# Editing a minibinder against a RadC-like JAB domain protein

The target was a bacterial RadC-like JAB domain-containing protein.

Target sequence: MPSLLGWRNDKIVRLDKFHPNLLNEATRIMNQSWETLVVFAPNFEIWNTKEGTKDEIHLSVKERHQLRDQYILHNHPIPGPFSPKDISICVTYGIARAYLIEPNGMLSVMERPTKGWPQQLMFLSEELLTDLYMLAMSGDLEGYDLQLERIAYEFKIEYWKVKIQ

Starting minibinder sequence: NEFFNRMLLILANVLIQGGNYKLKREVKDLFEEVAEENDEDDDLVEFVMGDELLDSIKEIFEDSDDEELYKEVLEAIEYERDDYRRRQR

Backbone model:
Amino acid sequence: MPSLLGWRNDKIVRLDKFHPNLLNEATRIMNQSWETLVVFAPNFEIWNTKEGTKDEIHLSVKERHQLRDQYILHNHPIPGPFSPKDISICVTYGIARAYLIEPNGMLSVMERPTKGWPQQLMFLSEELLTDLYMLAMSGDLEGYDLQLERIAYEFKIEYWKVKIQ
Amino acid sequence: NEFFNRMLLILANVLIQGGNYKLKREVKDLFEEVAEENDEDDDLVEFVMGDELLDSIKEIFEDSDDEELYKEVLEAIEYERDDYRRRQR
Repeated sequence: MPSLLGWRNDKIVRLDKFHPNLLNEATRIMNQSWETLVVFAPNFEIWNTKEGTKDEIHLSVKERHQLRDQYILHNHPIPGPFSPKDISICVTYGIARAYLIEPNGMLSVMERPTKGWPQQLMFLSEELLTDLYMLAMSGDLEGYDLQLERIAYEFKIEYWKVKIQ
Repeated sequence: NEFFNRMLLILANVLIQGGNYKLKREVKDLFEEVAEENDEDDDLVEFVMGDELLDSIKEIFEDSDDEELYKEVLEAIEYERDDYRRRQR
């Protein structure tokens, strides 16, 4: 059994409160060299899984529309936070919660606000996403993480991380 | 108007997924111009459902070599139009 305690930002988080389907799937795909998308109903029943390339998962227009109100999990084979593409699909299709697992065991979570995703994020984020890209290319991961936290705070998006390994 | 704004959001996402922020801005500018020139919901819906949107998209893509992205934009428009028609029944 993994530890009962995780770490989220500067807080201890109990891992036994996460649904076992989430933790099992995150562990399964964490170290893959390709991206996998797992789609959950809000009760964590898995109803779709898509395999992608090293940096992309293709969804048809119909598949994108099916994500409304669902939870998703995917991995980044090359460590990195939620991308502009990840954020865009959440906002556009009304995904209720997005999980991202990285090879170091970091699980990132982005939750839809009660009022819904702010549509302005699609357009204001163009400049902010450019800033994020420049920080990532420079290797300034602390700066990148701060910008994501600032964006989440500004738009009242619940954004948190926990290390599960 | 919810449908007008929905179409803009969908097209913005397609262009983000395709990595073309220049065309995303041009589409946003188009929708803002249409919204400034028309204050009635019926006129906004007519733009989104009619040939004017398709003609404007073709013009925006005129200098682009990305035929696959153009196809994806057109498919997204068709899907949203069909979805809108189904909701109106």

Every structure and binding effect described here was predicted by computation, not measured.

## Helix 4 of the binder

The first design, E52G, was predicted to be neutral. E52 sat in the binder's fourth helix and made no lasting contact with the target, and neither did the glycine that replaced it. Removing an acidic side chain here apparently cost the interface nothing, and the starting sequence remained the working design.

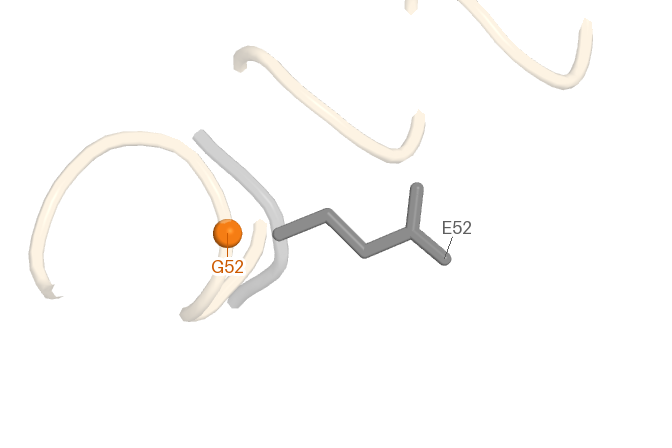
E52G, with no target residue near enough to draw; in the close-ups, the old side chain is gray, the new one orange and target residues blue. In every panel, a dashed line is a polar contact in that particular model; some don't hold up in repeat predictions, and the text doesn't count them.

## Helices 1 and 2, facing the target's M122 and F123

A12G was predicted to weaken binding. The methyl group of A12, in the binder's first helix, had rested against F123 in a target loop, and glycine had nothing to offer in its place. The binder's second helix was affected too: K24 lost its hydrogen bond to the backbone of the target's M122, and K28 lost contact with F123. Even a small methyl group can help seat an aromatic ring, and glycine also tends to destabilize helices, so either effect may have contributed. Alanine stayed.

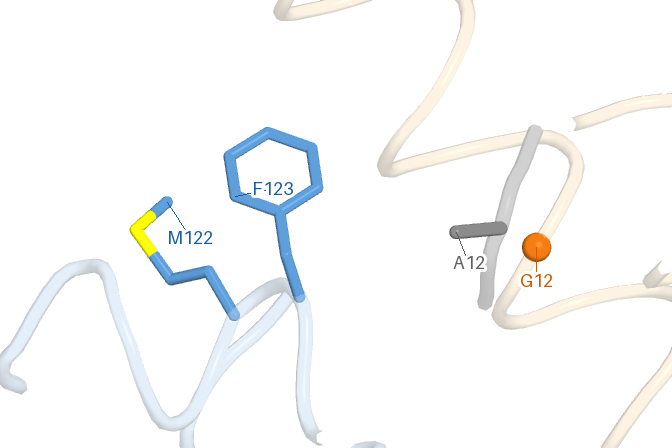
A12G, shown with the target's M122 and F123.

One helical turn along, I16L also came out behind in the prediction. Isoleucine had lain against K85 and S88 on a target helix, whereas leucine reached only K85. Elsewhere, the binder's E72 gained a hydrogen bond to the target's H58, but binder K24 lost its bond to target M122 and binder Y79 slipped off target K62. Leucine and isoleucine are the same size and differ in where they branch, which suggests that shape mattered here beyond simple hydrophobicity. The edit was dropped.

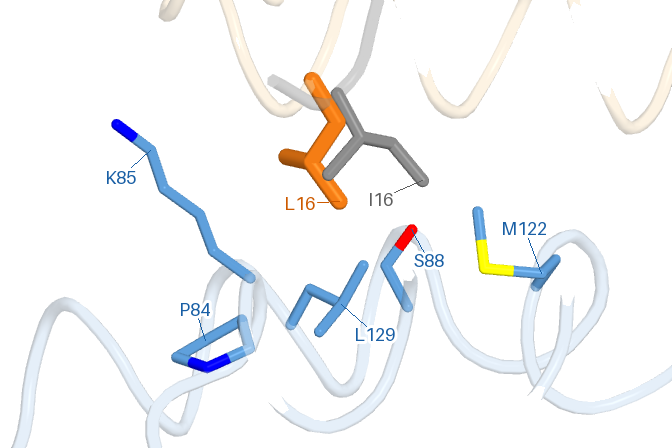
I16L among target residues P84, K85, S88, M122 and L129.

K24L, in helix 2, was expected to give a weaker binder. The lysine had donated a hydrogen bond to the backbone of the target's M122, while leucine made no stable contact with the target. The binder's N13 picked up a contact with the target's Y93, but binder A12 lost its hold on F123. Leucine may have given up a polar contact without bringing anything to replace it, although this design alone could not show that the hydrogen bond was necessary. The working design was unchanged.

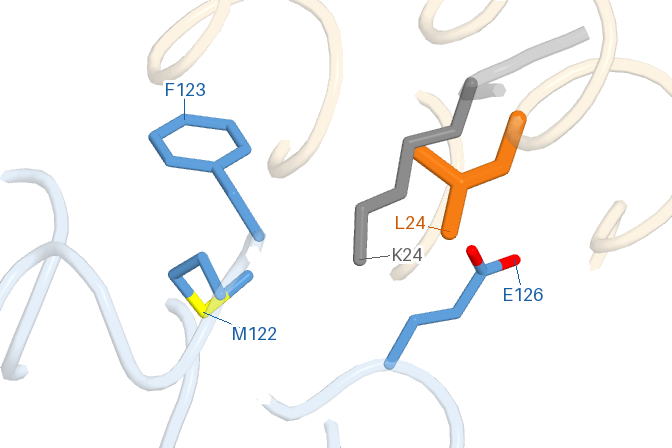
K24L beside the target's M122, F123 and E126.

G18A was predicted to strengthen binding. Neither glycine nor alanine at this helix 1 position had a lasting contact with the target, but their neighbors gained some: the binder's I16 now met the target's M122, and its Q17 met the target's I89. Farther away, binder Y79 lost contact with target K62. Alanine favors a helix much more than glycine does, so a plausible reading is that it steadied the segment presenting I16 and Q17. The G18A variant became the working design.

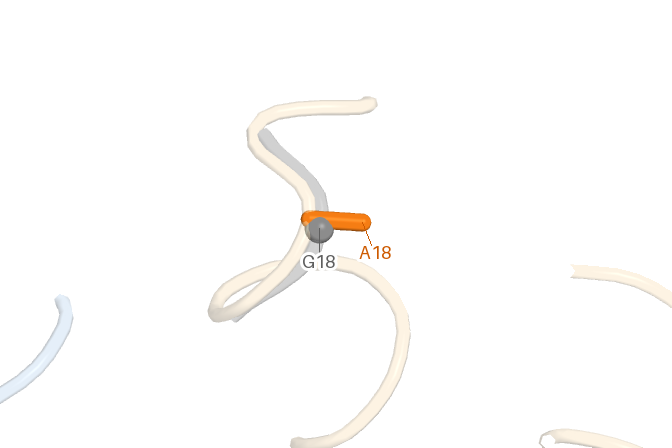
G18A, with no target residue close enough to be shown.

## The two flanks of the helix 1 and helix 2 surface

R6Q+L9H, a pair of edits early in helix 1, was predicted to be strongly deleterious. R6 had placed its positive charge near the target's R68, which the neutral glutamine only grazed. L9 had lain against the target's Q119, and histidine touched both Q119 and M122. The binder's Q17 gained a contact with the target's R64, but along the helix A12 came away from target F123, I16 from M122 and Q17 from I89. The helix seemed to sit less snugly, though this design could not tell the two edits apart. The pair was set aside.

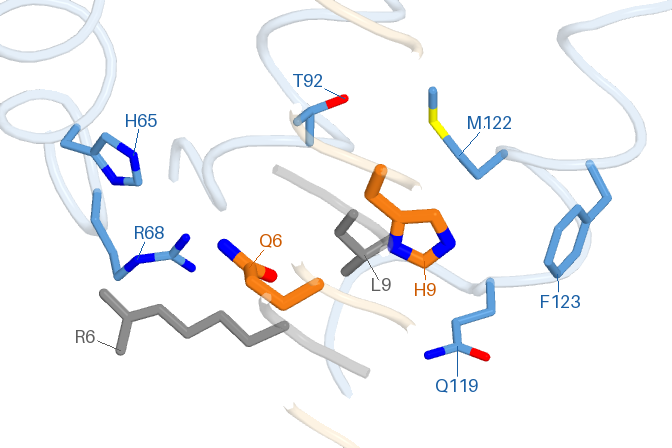
R6Q+L9H with target residues H65, R68, T92, Q119, M122 and F123.

On the other flank, Y21L fell far behind the working design in the prediction. The tyrosine, in helix 2, had leaned on the target's E126, and leucine contacted the target's Y133 instead. Binder Q17 also lost target I89, and binder K24 lost a contact with target F123. A tyrosine offers a broad, flat ring with a polar tip, and the shorter, branched leucine probably could not support the same arrangement against the target helix. Y21 was retained.

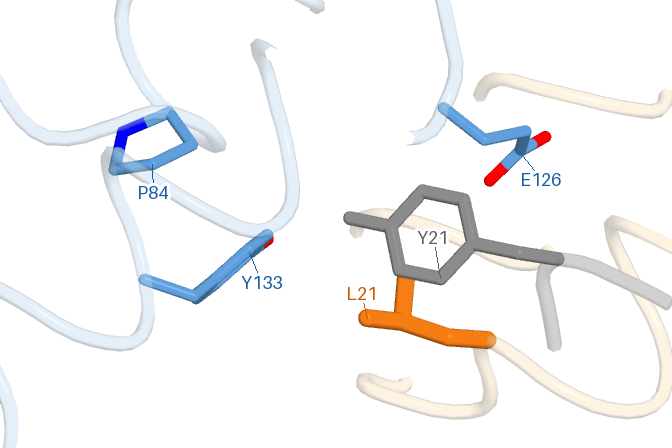
Y21L near the target's P84, E126 and Y133.

N5D made no real difference to predicted binding. The asparagine, near the start of helix 1, only brushed the target's Q119, and aspartate did the same. The two side chains are almost identical in size and shape, and the added negative charge appeared neither to find a partner nor to cause trouble. The working design kept N5.

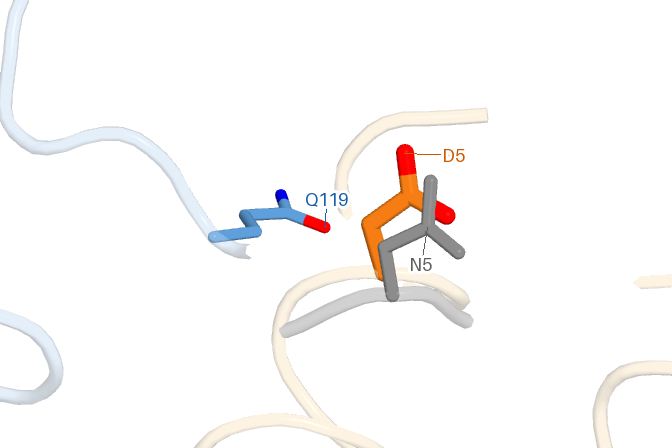
N5D next to the target's Q119.

Back in helix 2, K28M was inferior by the score. Methionine lay against the target's F123 just as lysine had, and the binder's L9 gained a contact with the target's T92. However, binder residues A12, I16 and Q17 lost their respective contacts with target F123, M122 and I89. Both side chains are long and unbranched, so the missing positive charge may have mattered, perhaps because the target's acidic E126 was nearby. The contacts showed no salt bridge from K28 to confirm that idea. The edit was not carried forward.

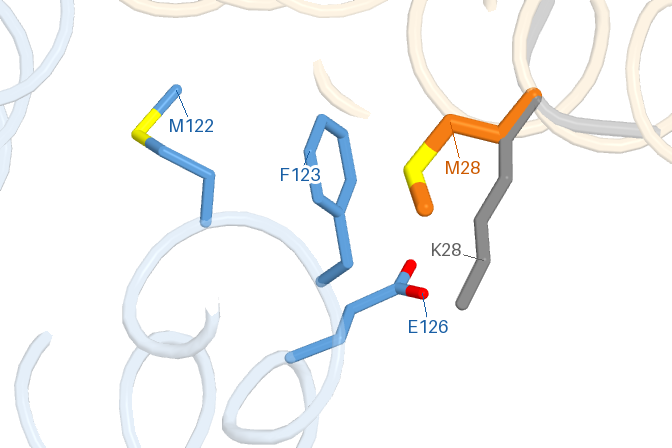
K28M with the target's M122, F123 and E126, the old binder laid onto the new pose.

## Helix 1 around the target's T92 and Q119

R6Q, this time alone, was predicted to be beneficial. Where arginine had faced the like charge of the target's R68, glutamine formed a hydrogen bond to the backbone of the target's T92. The binder's L9 also settled against T92 and made a backbone hydrogen bond to it, while binder Y21 gained a contact with target L129. Relieving the charge repulsion probably let this end of the helix fit more closely. R6Q joined G18A in the working design.

This result also clarified R6Q+L9H, which had been built on the same background. The large predicted loss could now be traced to adding L9H, at least in the company of Q6. A rigid, polar histidine ring likely suited that spot less well than leucine did.

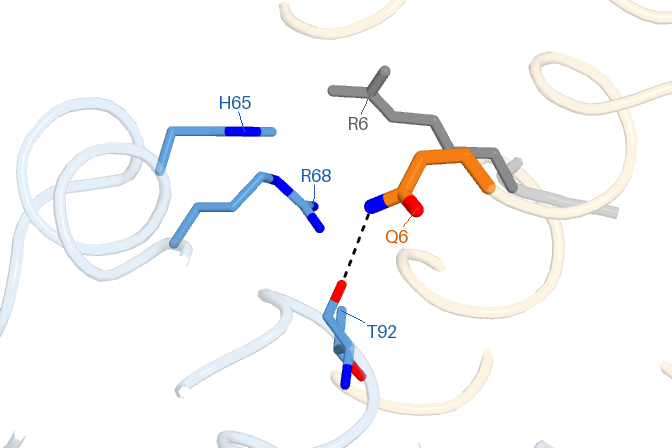
R6Q with target residues H65, R68 and T92.

With I10V, predicted binding stayed about level. Valine kept isoleucine's contacts with the target's T92 and Y93, though binder Y21 lost its contact with target L129. Both residues branch at the first side-chain carbon, and isoleucine's extra carbon seemed to add little here. With no clear gain, the working design kept I10.

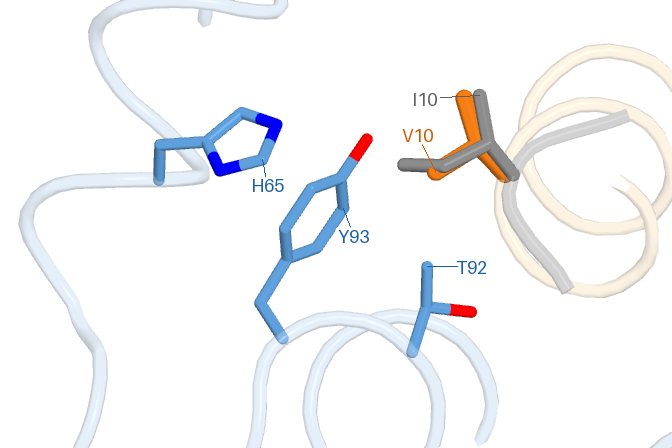
I10V alongside the target's H65, T92 and Y93.

N5Y was expected to make a much weaker binder. Asparagine had only skimmed the target's Q119, and tyrosine found no lasting contact at all. The hydrogen bonds from binder Q6 and L9 to target T92 disappeared, as did the contact between binder Q17 and target I89. A new salt bridge from the binder's E72 to the target's R64 did not make up for the change. Since the similarly sized aspartate had been tolerated earlier, the likely problem was bulk, with the large ring shifting how helix 1 sat. The edit was discarded.

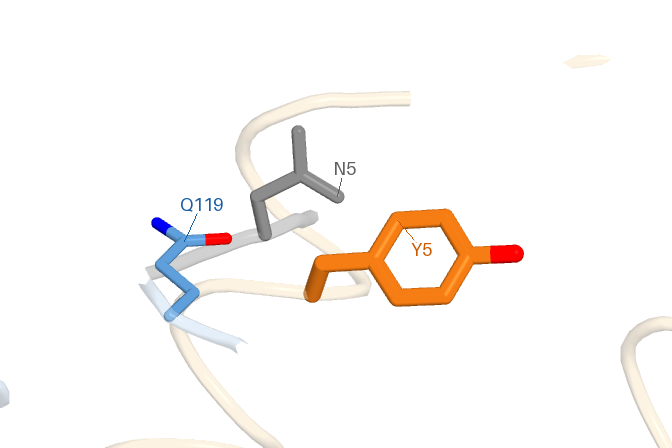
N5Y and the target's Q119.

## From the target's S88 to its F123 loop

N13W+K24H was predicted to weaken binding severely. In the working design, N13 hydrogen-bonded to the target's S88 and lay against its T92, while K24 bonded to the backbone of target M122 and touched F123. The variant could not be placed on the target with any certainty, so there were no reliable new contacts to compare. Tryptophan could well have been too large for a close-fitting polar site in the middle of helix 1, but neither edit was tested alone and the loss could not be assigned to one of them. Neither was kept.

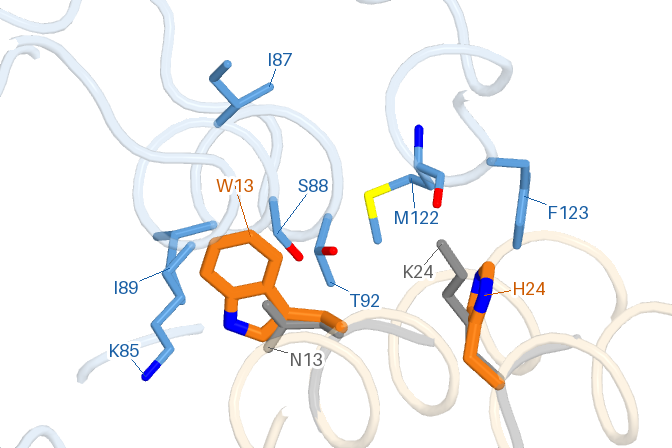
N13W+K24H laid onto the earlier design's pose, with target residues K85, I87, S88, I89, T92, M122 and F123.

K24A+K28R came out ahead in the prediction. Alanine gave up K24's hydrogen bond to the target's M122 and kept only a glancing contact with F123. Arginine lay against F123 as K28 had, preserving a positive charge there. The binder's L8 lost contact with F123, but its unedited R25 now hydrogen-bonded to the backbone of the target's L124 and pressed against the target's E126.

Helix 2 appeared to have found another way to hold the loop, so the K24 hydrogen bond was dispensable in this setting. K24L had lost the same bond without bringing R25 into play. Whether the small alanine, the arginine or their combination allowed the new arrangement remained unresolved. Both edits entered the working design.

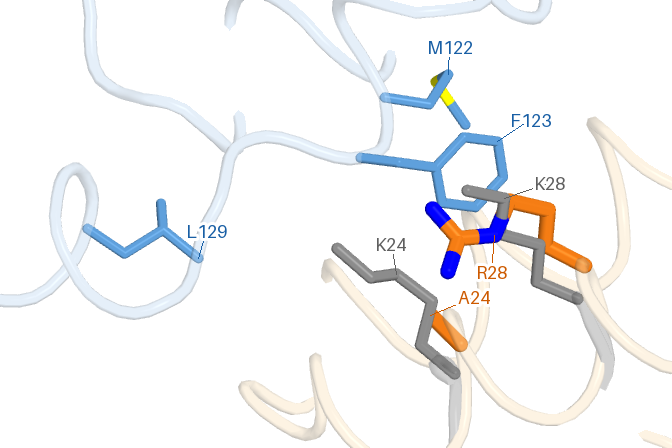
K24A+K28R with the target's M122, F123 and L129.

## Helix 5, facing the target's V61

Y79L was far inferior by the score. In the working design, this helix 5 tyrosine lay against the target's V61, and leucine did too, so the contacts did not explain the size of the drop. The ring may have covered more of the target or helped hold the binder's own helices together. Tyrosine stayed.

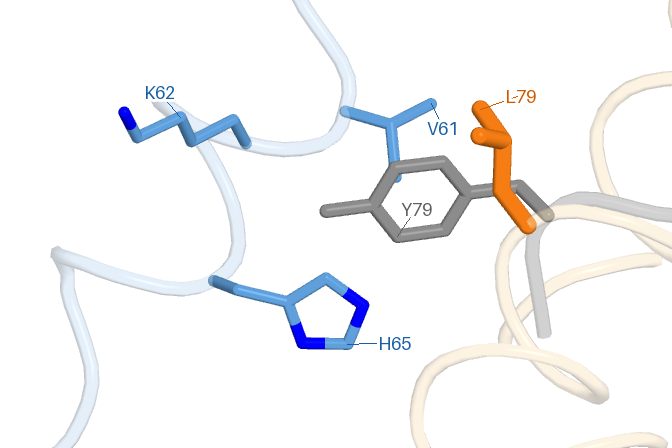
Y79L facing target residues V61, K62 and H65.

## What this target wants from a binder

The best design overall carried R6Q+G18A+K24A+K28R. It was predicted to bind far more strongly than the starting sequence, and its interface was modelled with confidence.

Final sequence: NEFFNQMLLILANVLIQAGNYKLAREVRDLFEEVAEENDEDDDLVEFVMGDELLDSIKEIFEDSDDEELYKEVLEAIEYERDDYRRRQR

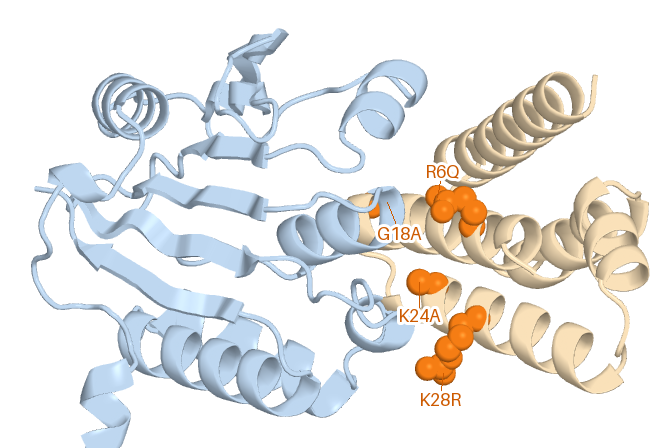
The whole final complex, with the target in pale blue, the binder in pale orange and the side chains that differ from the start as orange spheres.

The predictions favored a closely fitted helix 1 running along the target's K85 to Y93 stretch and reaching across to M122 and F123. On the binder, that meant a neutral Q6 bonding to the target's T92 backbone, leucine at 9, isoleucine or valine at 10, alanine at 12 and isoleucine at 16. Binder N13 and Q17 supplied hydrogen bonds to target S88 and K85, and a helix-friendly alanine was preferred at 18 despite making no lasting contact itself.

In helix 2, they favored tyrosine at 21, against target L129, and a long, positively charged side chain at 28, against target F123. A24 together with R28 did best, with binder R25 bonding to the target's L124 backbone and forming a salt bridge with its E126. In helix 5, they favored tyrosine at 79 against target V61, while the unedited E80 hydrogen-bonded to target H65.

The predictions argued against a positive charge facing the target's R68, a bulky ring at binder position 5, histidine at 9 alongside Q6, glycine at 12 or 18, methionine at 28, and tryptophan at 13 combined with histidine at 24. They also disfavored leucine at 16, 21, 24 and 79: on this target, matching the local shape and charge seemed to count for more than simply offering a hydrophobic side chain.